# Swapping side chains in a minibinder against a SipL SPOCS domain-containing protein

The target, a SipL SPOCS domain-containing protein from a viral metagenome: MNKTRKDKKDDLPVIYEPYMKSVLTTKVLLSITEVGKNIKQNLEKVIVSKTEDRCIVEGYIKPESVNILTYSAGKVHNGHIEFHITYECMVCHPVDGMLIECYCKTITKAGIHAEVVDKNKNIPIIVFIARDHHINNHMFDKVVDNSKLVVRVIGVRFELYDPNICVIGTLKNIVL

The starting binder, a helical miniprotein of 66 residues: EFPEEFIREILEENGEEEFKIFARFIYFFFTDRRLRDLFFSKKGNSLLFDLFLYLRENGYFNFRRR

Computed backbone of the complex, before any changes:
């Protein structure tokens, strides 16, 4: 991270709204008592409860972005009815090498905890910038609470139902 | 001792939720072989590794695993 020489990746655009519209499918099981006049509403509630404001396999799902496109005829199975749903939503899934804009939340001896904040104030990505990766880095030492940062993603991890995606990154710039 | 003092400082200054977030990061950092190897190939000691060992030995990593 020498400021006198730039990597070619440093010319990539900085991402501040890290969502892509996606079309996904899922299975929903309703009990027979849940199959009634409000079936679409019951299906939507189930999908929202499994997806919004948390991580699924595809990534973090933006709150209030799920929209059912179609659902199948029900398939009866052991006192439940199985539906196959196609829905659209906004998905956040950062990748290694991406440049992201985030805000410093906490500074400790271990490093910096930062957050990506979307326009609706959701936090799809939490970021850790390790002090051990920034030894003798003057820029790192200038970071204060609420500093706006540009970070290069070097690791991404999340598990089903995590509240956000976990990113390990390297500090590239402080945006004043 | 340093791990204990550091954890106490986070809990006092930042609270339990921030401590849980750091535990997630520490777990991720040391269970991803590429990240771990990237920075320890040349130097041995780090606060992060000491924190990982302490957290593991004291059962702080009993959340989901892959």
């Amino acid at each position: 991270m020498n400021k006198t020489r730039k990597d070619k990746k440093d010319d990539l655009p900085v991402i501040y709204e890290p969502y892509m519209k996606s079309v996904l499918t899922t299975k929903v099981l309703l009990s027979i008592t849940e199959v009634g006049k409000n079936i679409k509403q019951n299906l939507e509630k189930v999908i929202v409860s499994k997806t919004e404001d948390r991580c699924i396999v595809e990534g973090y799902i933006k709150p209030e972005s799920v929209n059912i496109l179609t659902y199948s005829a029900g398939k009866v199975h052991n006192g439940h009815i199985e539906f196959h749903i196609t829905y659209e939503c906004m998905v956040c899934h950062p990748v290694d090498g991406m440049l992201i804009e985030c805000y410093c939340k906490t500074i400790t001896k271990a490093g910096i905890h930062a957050e990506v904040v979307d326009k609706n104030k959701n936090i799809p990505i939490i970021v850790f910038i390790a002090r051990d990766h920034h030894i003798n880095n003057h820029m790192f030492d200038k970071v204060v609470d609420n500093s706006k940062l540009v970070v290069r993603v070097i690791g991404v991890r999340f598990e089903l139902y995590d509240p956000n995606i976990c990113v390990i990154g390297t500090l590239k710039n402080i945006v004043l | 001792e340093f791990p204990e003092e550091f954890i106490r400082e986070i809990l006092e200054e930042n609270g339990e939720e921030e401590f849980k977030i750091f535990a997630r990061f520490i777990y991720f950092f040391f269970t991803d072989r590429r990240l771990r190897d990237l920075f320890f190939s040349k130097k041995g000691n780090s606060l992060l590794f000491d924190l990982f060992l302490y957290l593991r030995e004291n059962g702080y990593f009993n959340f989901r695993r892959r």

The site consists mostly of target strands, with hydrophobic residues such as I126, F128, I154 and I168 alongside polar ones such as K109, H113, D132 and R157. The binder lays its second helix across this surface, with the other helices at the sides. Every structure and outcome here is a computational prediction, and none comes from an experiment.

Each mutant is compared with the parent sequence, meaning the best design up to that point.

## Mutant 1

Q: Does F39->R leave predicted binding unchanged?

A: Yes, essentially. In the binder's third helix, F39 only grazes target D132 and H133, and arginine finds no lasting partner, even with that aspartate nearby. There was apparently little to lose.

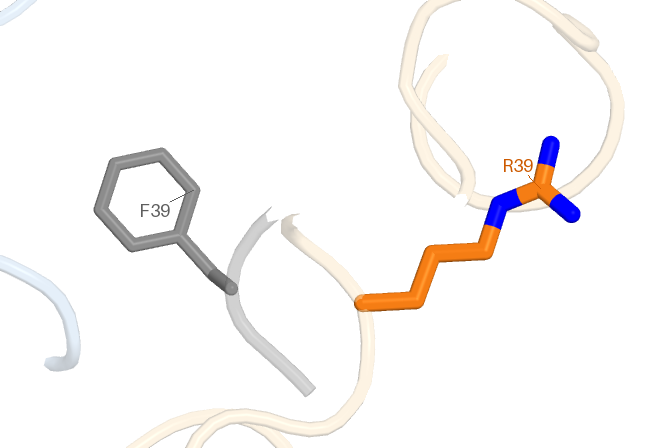
F39->R with the old binder laid onto the new pose, old side chain gray and new orange; target residues, blue in close-ups, are too distant to appear. Throughout, dashed lines are the polar contacts of just the one model drawn; only those that persist from model to model count as bonds in the text.

## Mutant 2

Q: Is I21->A expected to damage binding to the target?

A: It is; predicted binding suffers. I21, in the binder's second helix, rests against target H113, whereas alanine merely brushes target I126. A methyl group is probably too short to cover the histidine ring.

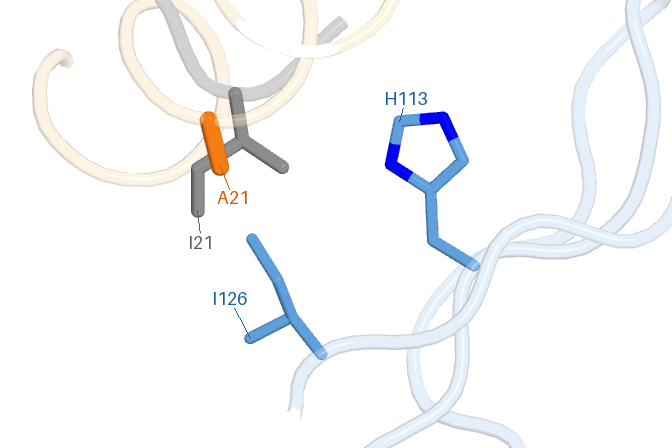
I21->A with target H113 and I126.

## Mutant 3

Q: If you tried F25->D + L47->D, what outcome would you anticipate?

A: A large decline in predicted binding. Binder F25, in the second helix, lies against target H113, I126, V127, F128 and C166, while L47, in the fourth, touches target K109. The mutant docks differently: D25 hydrogen-bonds to the backbone of target G79, and D47 forms a salt bridge with target K37. Burying a carboxylate in the largely nonpolar F25 site would be costly, though neither swap is tested alone.

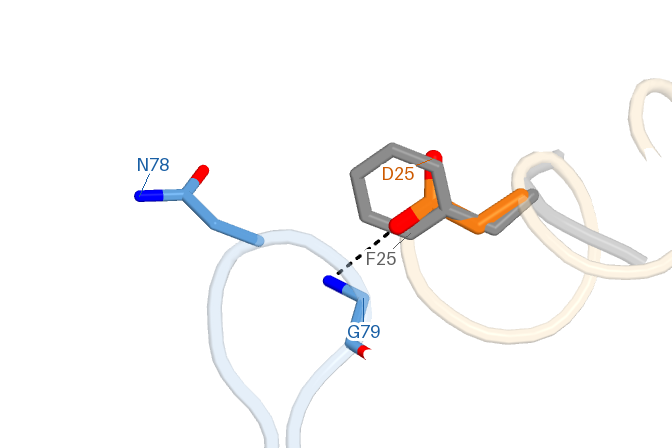
F25->D with target N78 and G79, the old binder laid onto the new pose.

## Mutant 4

Q: How does Y27->T + R34->Q affect the binder's predicted affinity?

A: It decreases sharply, and the model cannot place the binder reliably. In the parent sequence, second-helix Y27 hardly reaches target R157, while third-helix R34 forms a salt bridge with target D96 and a hydrogen bond to the backbone of target I154. Glutamine lacks the charge, and threonine suits helices poorly, but this pair cannot show which matters.

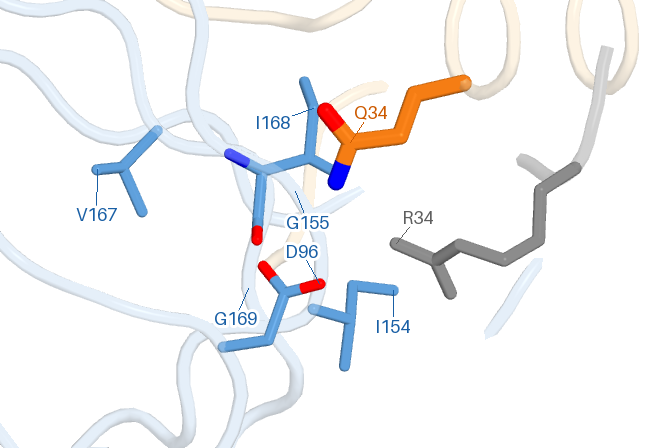
R34->Q laid onto the earlier pose, with target residues including D96, I154 and I168.

## Mutant 5

Q: Can you tell me whether T31->S improves or worsens modelled binding?

A: Neither; it looks neutral. T31, in the binder's second helix, hydrogen-bonds to target R157, and serine does not hold that contact. The bond may be worth little, or a new salt bridge between binder E9 and target K109 may compensate.

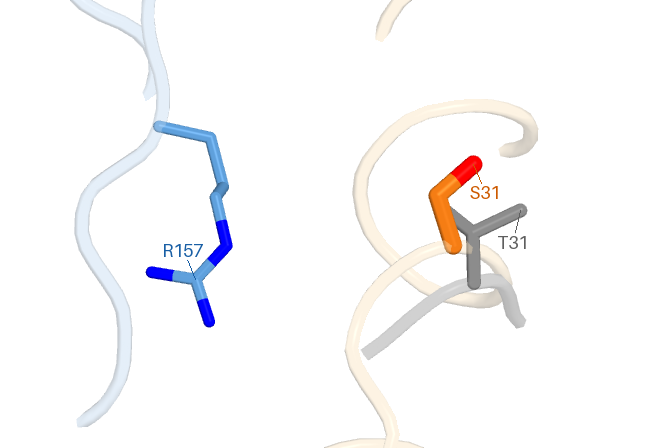
T31->S beside target R157.

## Mutant 6

Q: Does F25->W leave predicted binding unchanged?

A: No, it goes down. Tryptophan still meets target H113, I126, V127 and F128, but loses C166. Hydrogen bonds from binder E18 to target T106 and binder R24 to target N164 also disappear. The site seems sized for phenylalanine, with the larger ring disturbing its neighbours.

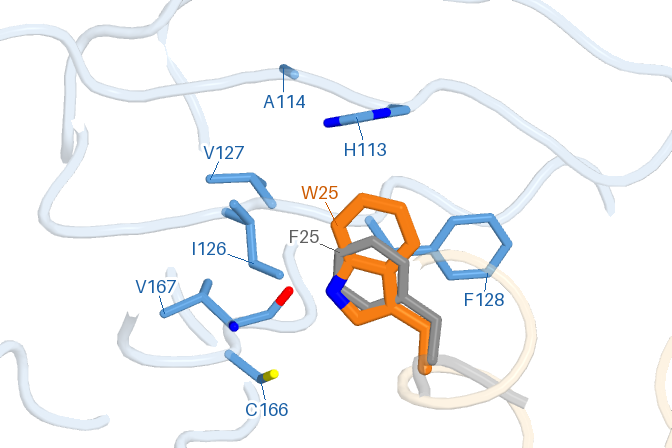
F25->W among target residues including H113, I126, F128 and C166.

## Mutant 7

Q: Would N14->E + F28->P damage binding in the model?

A: Yes, predicted binding suffers badly, with no dependable docking arrangement. N14, in the binder's first helix, only skims target T106, but F28 nestles against target G155, V156, R157, C166 and I168. Proline is the likelier cause, since it removes that ring and interrupts the second helix's backbone hydrogen bonding, although the swaps come together.

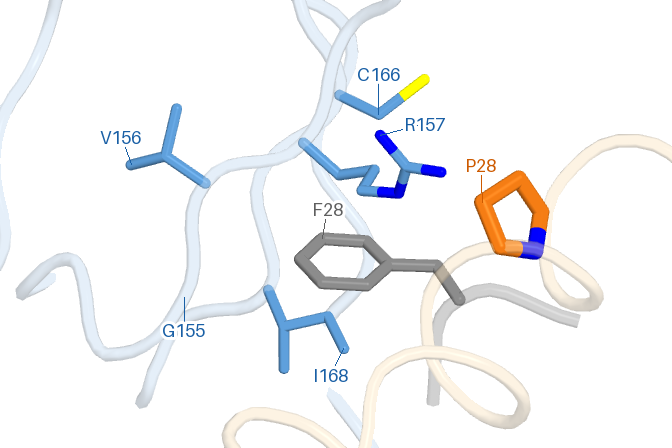
F28->P with target G155, V156, R157, C166 and I168.

## Mutant 8

Q: What would you anticipate from F39->Q?

A: Essentially no change in predicted binding. Glutamine turns a glancing contact into a hydrogen bond with target H133, while binder R24 loses its hydrogen bonds to target N164. An added polar contact evidently need not bring a net gain.

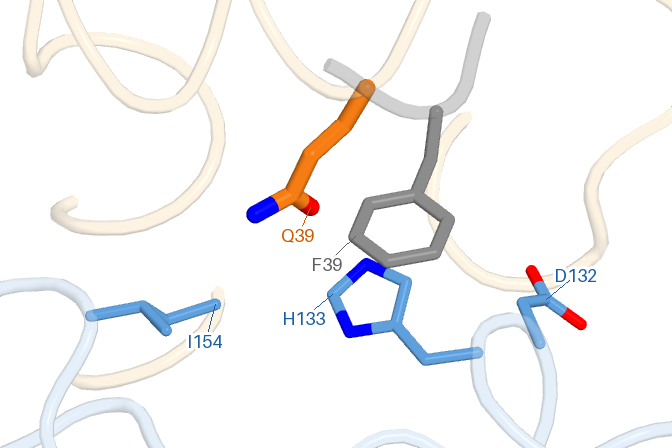
F39->Q near target D132, H133 and I154.

## Mutant 9

Q: What is the effect of F39->Y on computed affinity?

A: It increases, and Y39 joins the parent sequence. Tyrosine both leans on target D132 and hydrogen-bonds to it, which phenylalanine, arginine and glutamine do not. Its rigid ring plausibly holds the hydroxyl where the aspartate can use it. Binder F29 also gains contact with target F128 and A130, and binder E9 pairs with target K109, though binder R24 lets go of target N164.

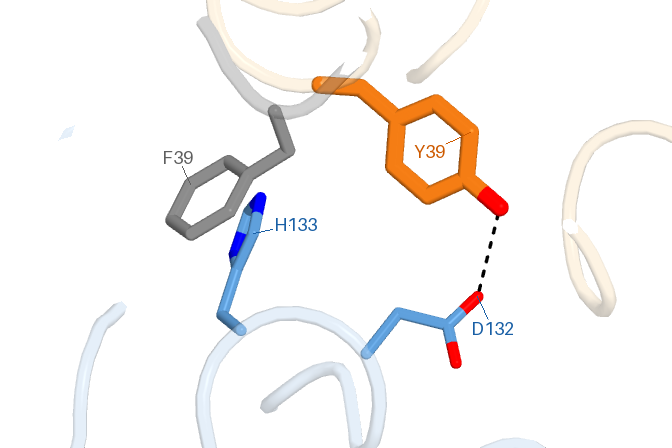
F39->Y with target D132 and H133.

## Mutant 10

Q: Does L48->R improve or worsen predicted binding?

A: It worsens it. L48, in the binder's fourth helix, sits against target A110, F128 and D132, and its backbone hydrogen-bonds to D132. Arginine keeps only a faint touch on D132 and forms no salt bridge. This spot appears to favor compact nonpolar packing over an opposite charge.

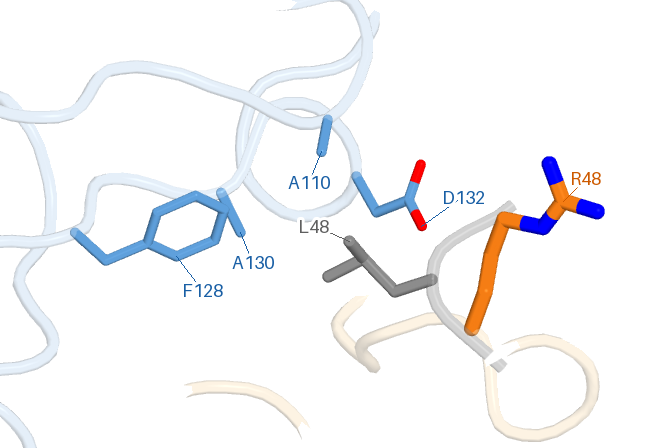
L48->R with target A110, F128, A130 and D132.

## Mutant 11

Q: Does N14->Y + L47->H leave modelled binding unchanged?

A: No, it goes up, and both swaps are carried forward. Binder Y14 settles against target T106, which asparagine hardly reached. Binder L47 was by now only grazing target K109, A110 and D132, and histidine just brushes D132. The added packing may help, but neither swap can be credited alone.

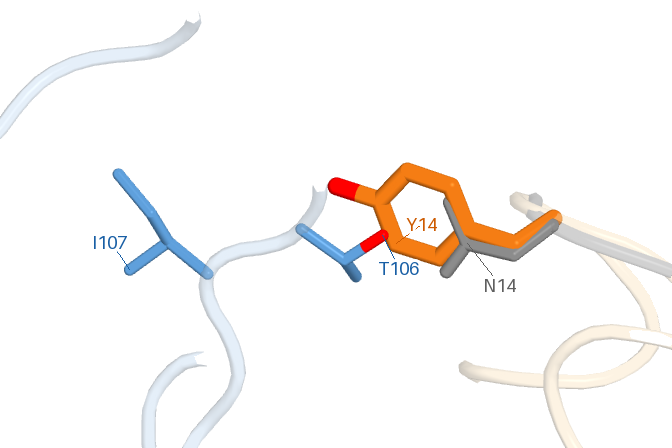
N14->Y with target T106 and I107.

## Mutant 12

Q: Is F29->M predicted to damage binding?

A: It isn't; predicted binding improves, and M29 enters the parent sequence. At this second-helix position, methionine keeps the ring's contacts with target F128, A130 and I168 but gives up H133. Binder L48 also comes to rest on target D132. A flexible nonpolar chain may fit this space more comfortably than a rigid ring.

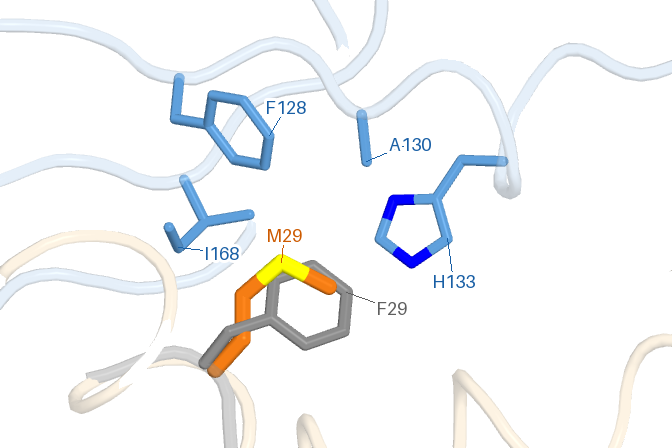
F29->M with target F128, A130, H133 and I168.

## Mutant 13

Q: If you tried E9->R + I26->R, what would you expect?

A: A steep decline in predicted binding, with no trustworthy placement of the binder. In the parent sequence, first-helix E9 forms a salt bridge with target K109, and second-helix I26 lies against target F128. One swap sets like charges together and the other puts a charge on a hydrophobic patch, so either could be responsible.

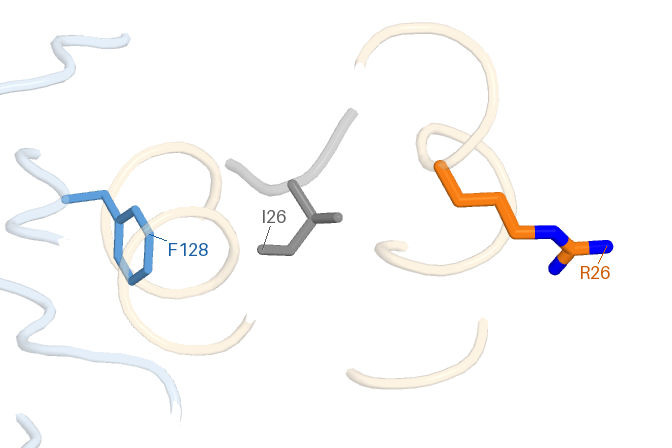
I26->R laid onto the earlier pose, beside target F128.

## Mutant 14

Q: How does L38->F affect computed affinity?

A: It has no discernible effect. L38, in the binder's third helix, scarcely meets target I154, while phenylalanine presses on both I154 and target H133. The extra contact brings no predicted benefit, so leucine stays.

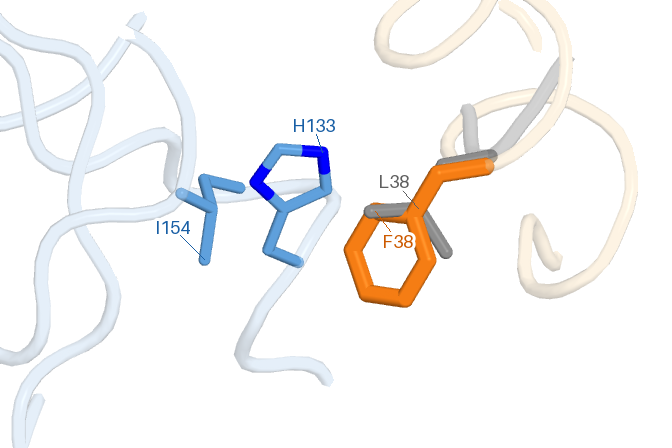
L38->F with target H133 and I154.

## Mutant 15

Q: Can you tell me whether L35->F improves or worsens predicted binding?

A: It worsens it greatly. In the binder's third helix, both side chains contact target I154, G155 and I168, so the contacts do not explain the drop. Perhaps the ring is too bulky for a space that leucine fits closely.

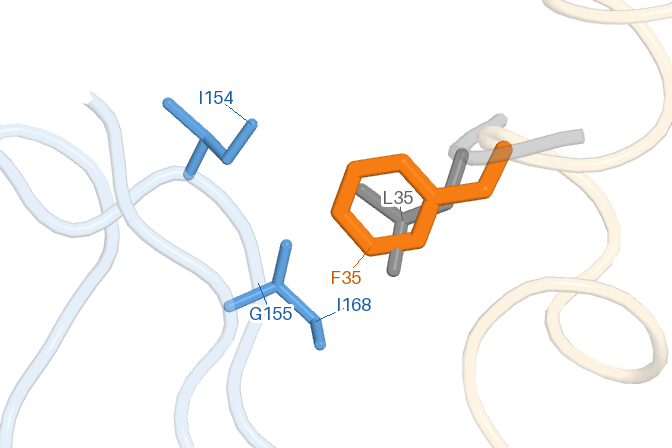
L35->F with target I154, G155 and I168.

## Mutant 16

Q: Does Y14->E leave predicted binding unchanged?

A: Yes, about unchanged, and Y14 stays. Glutamate lies against target T106 as tyrosine does, so binder position 14 seems not to need a ring. This tolerance also points to F28->P as the trouble in mutant 7, although the parent sequence differs.

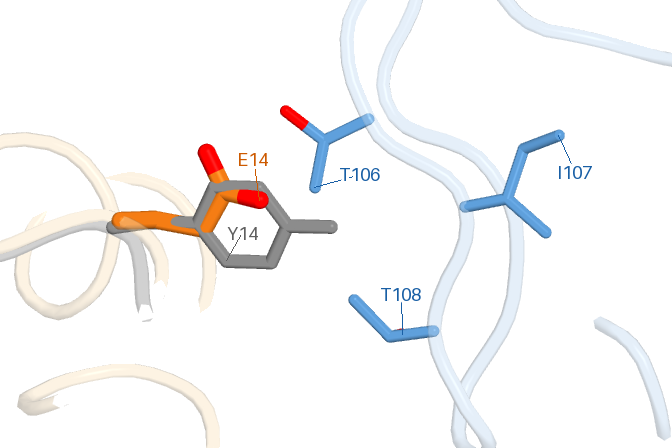
Y14->E with target T106, I107 and T108.

## Mutant 17

Q: Is R34->G expected to damage binding?

A: It isn't; predicted binding is stable, and the parent sequence stands. Glycine gives up the salt bridge to target D96 and the hydrogen bond to the backbone of target I154, perhaps cheaply because water can replace such partners. This casts suspicion on Y27->T in mutant 4, without isolating it.

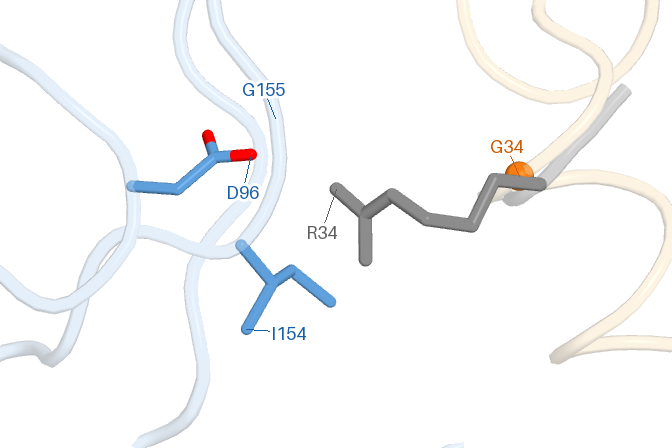
R34->G with target D96, I154 and G155.

## What does this target want from a binder?

The best design is mutant 12, which carries N14->Y + F29->M + F39->Y + L47->H and is predicted, with a confidently modelled interface, to bind far better than the start.

Its sequence: EFPEEFIREILEEYGEEEFKIFARFIYFMFTDRRLRDLYFSKKGNSHLFDLFLYLRENGYFNFRRR

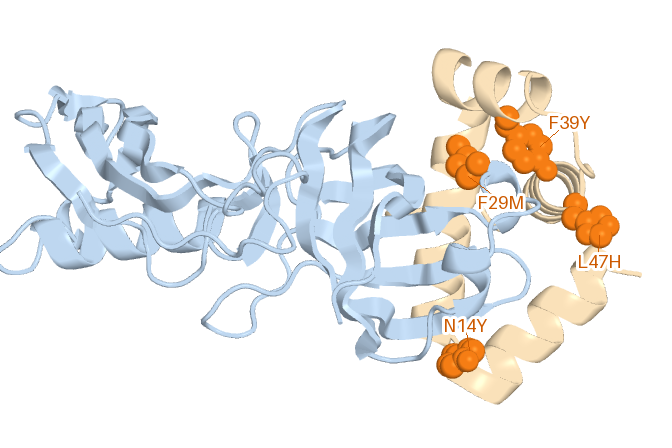
The final complex, target pale blue and binder pale orange, with side chains that differ from the start as orange spheres.

The predictions favor a well-fitted nonpolar face on the binder's second helix: isoleucine at 21 against target H113, phenylalanine at 25 over target I126 and F128, and methionine at 29 by target A130 and I168. Binder I26 and F28 also appear worth keeping, though they were changed only in pairs. Alongside, the predictions favor leucine at binder positions 35 and 48, and tyrosine at 39 to hydrogen-bond with target D132.

Binder positions 14, 31, 34 and 38 look more forgiving. The predictions argue against shrinking I21, putting larger rings at 25 or 35, charging the nonpolar face or L48, and placing proline in the second helix. Against this target, they reward fit more consistently than additional contacts.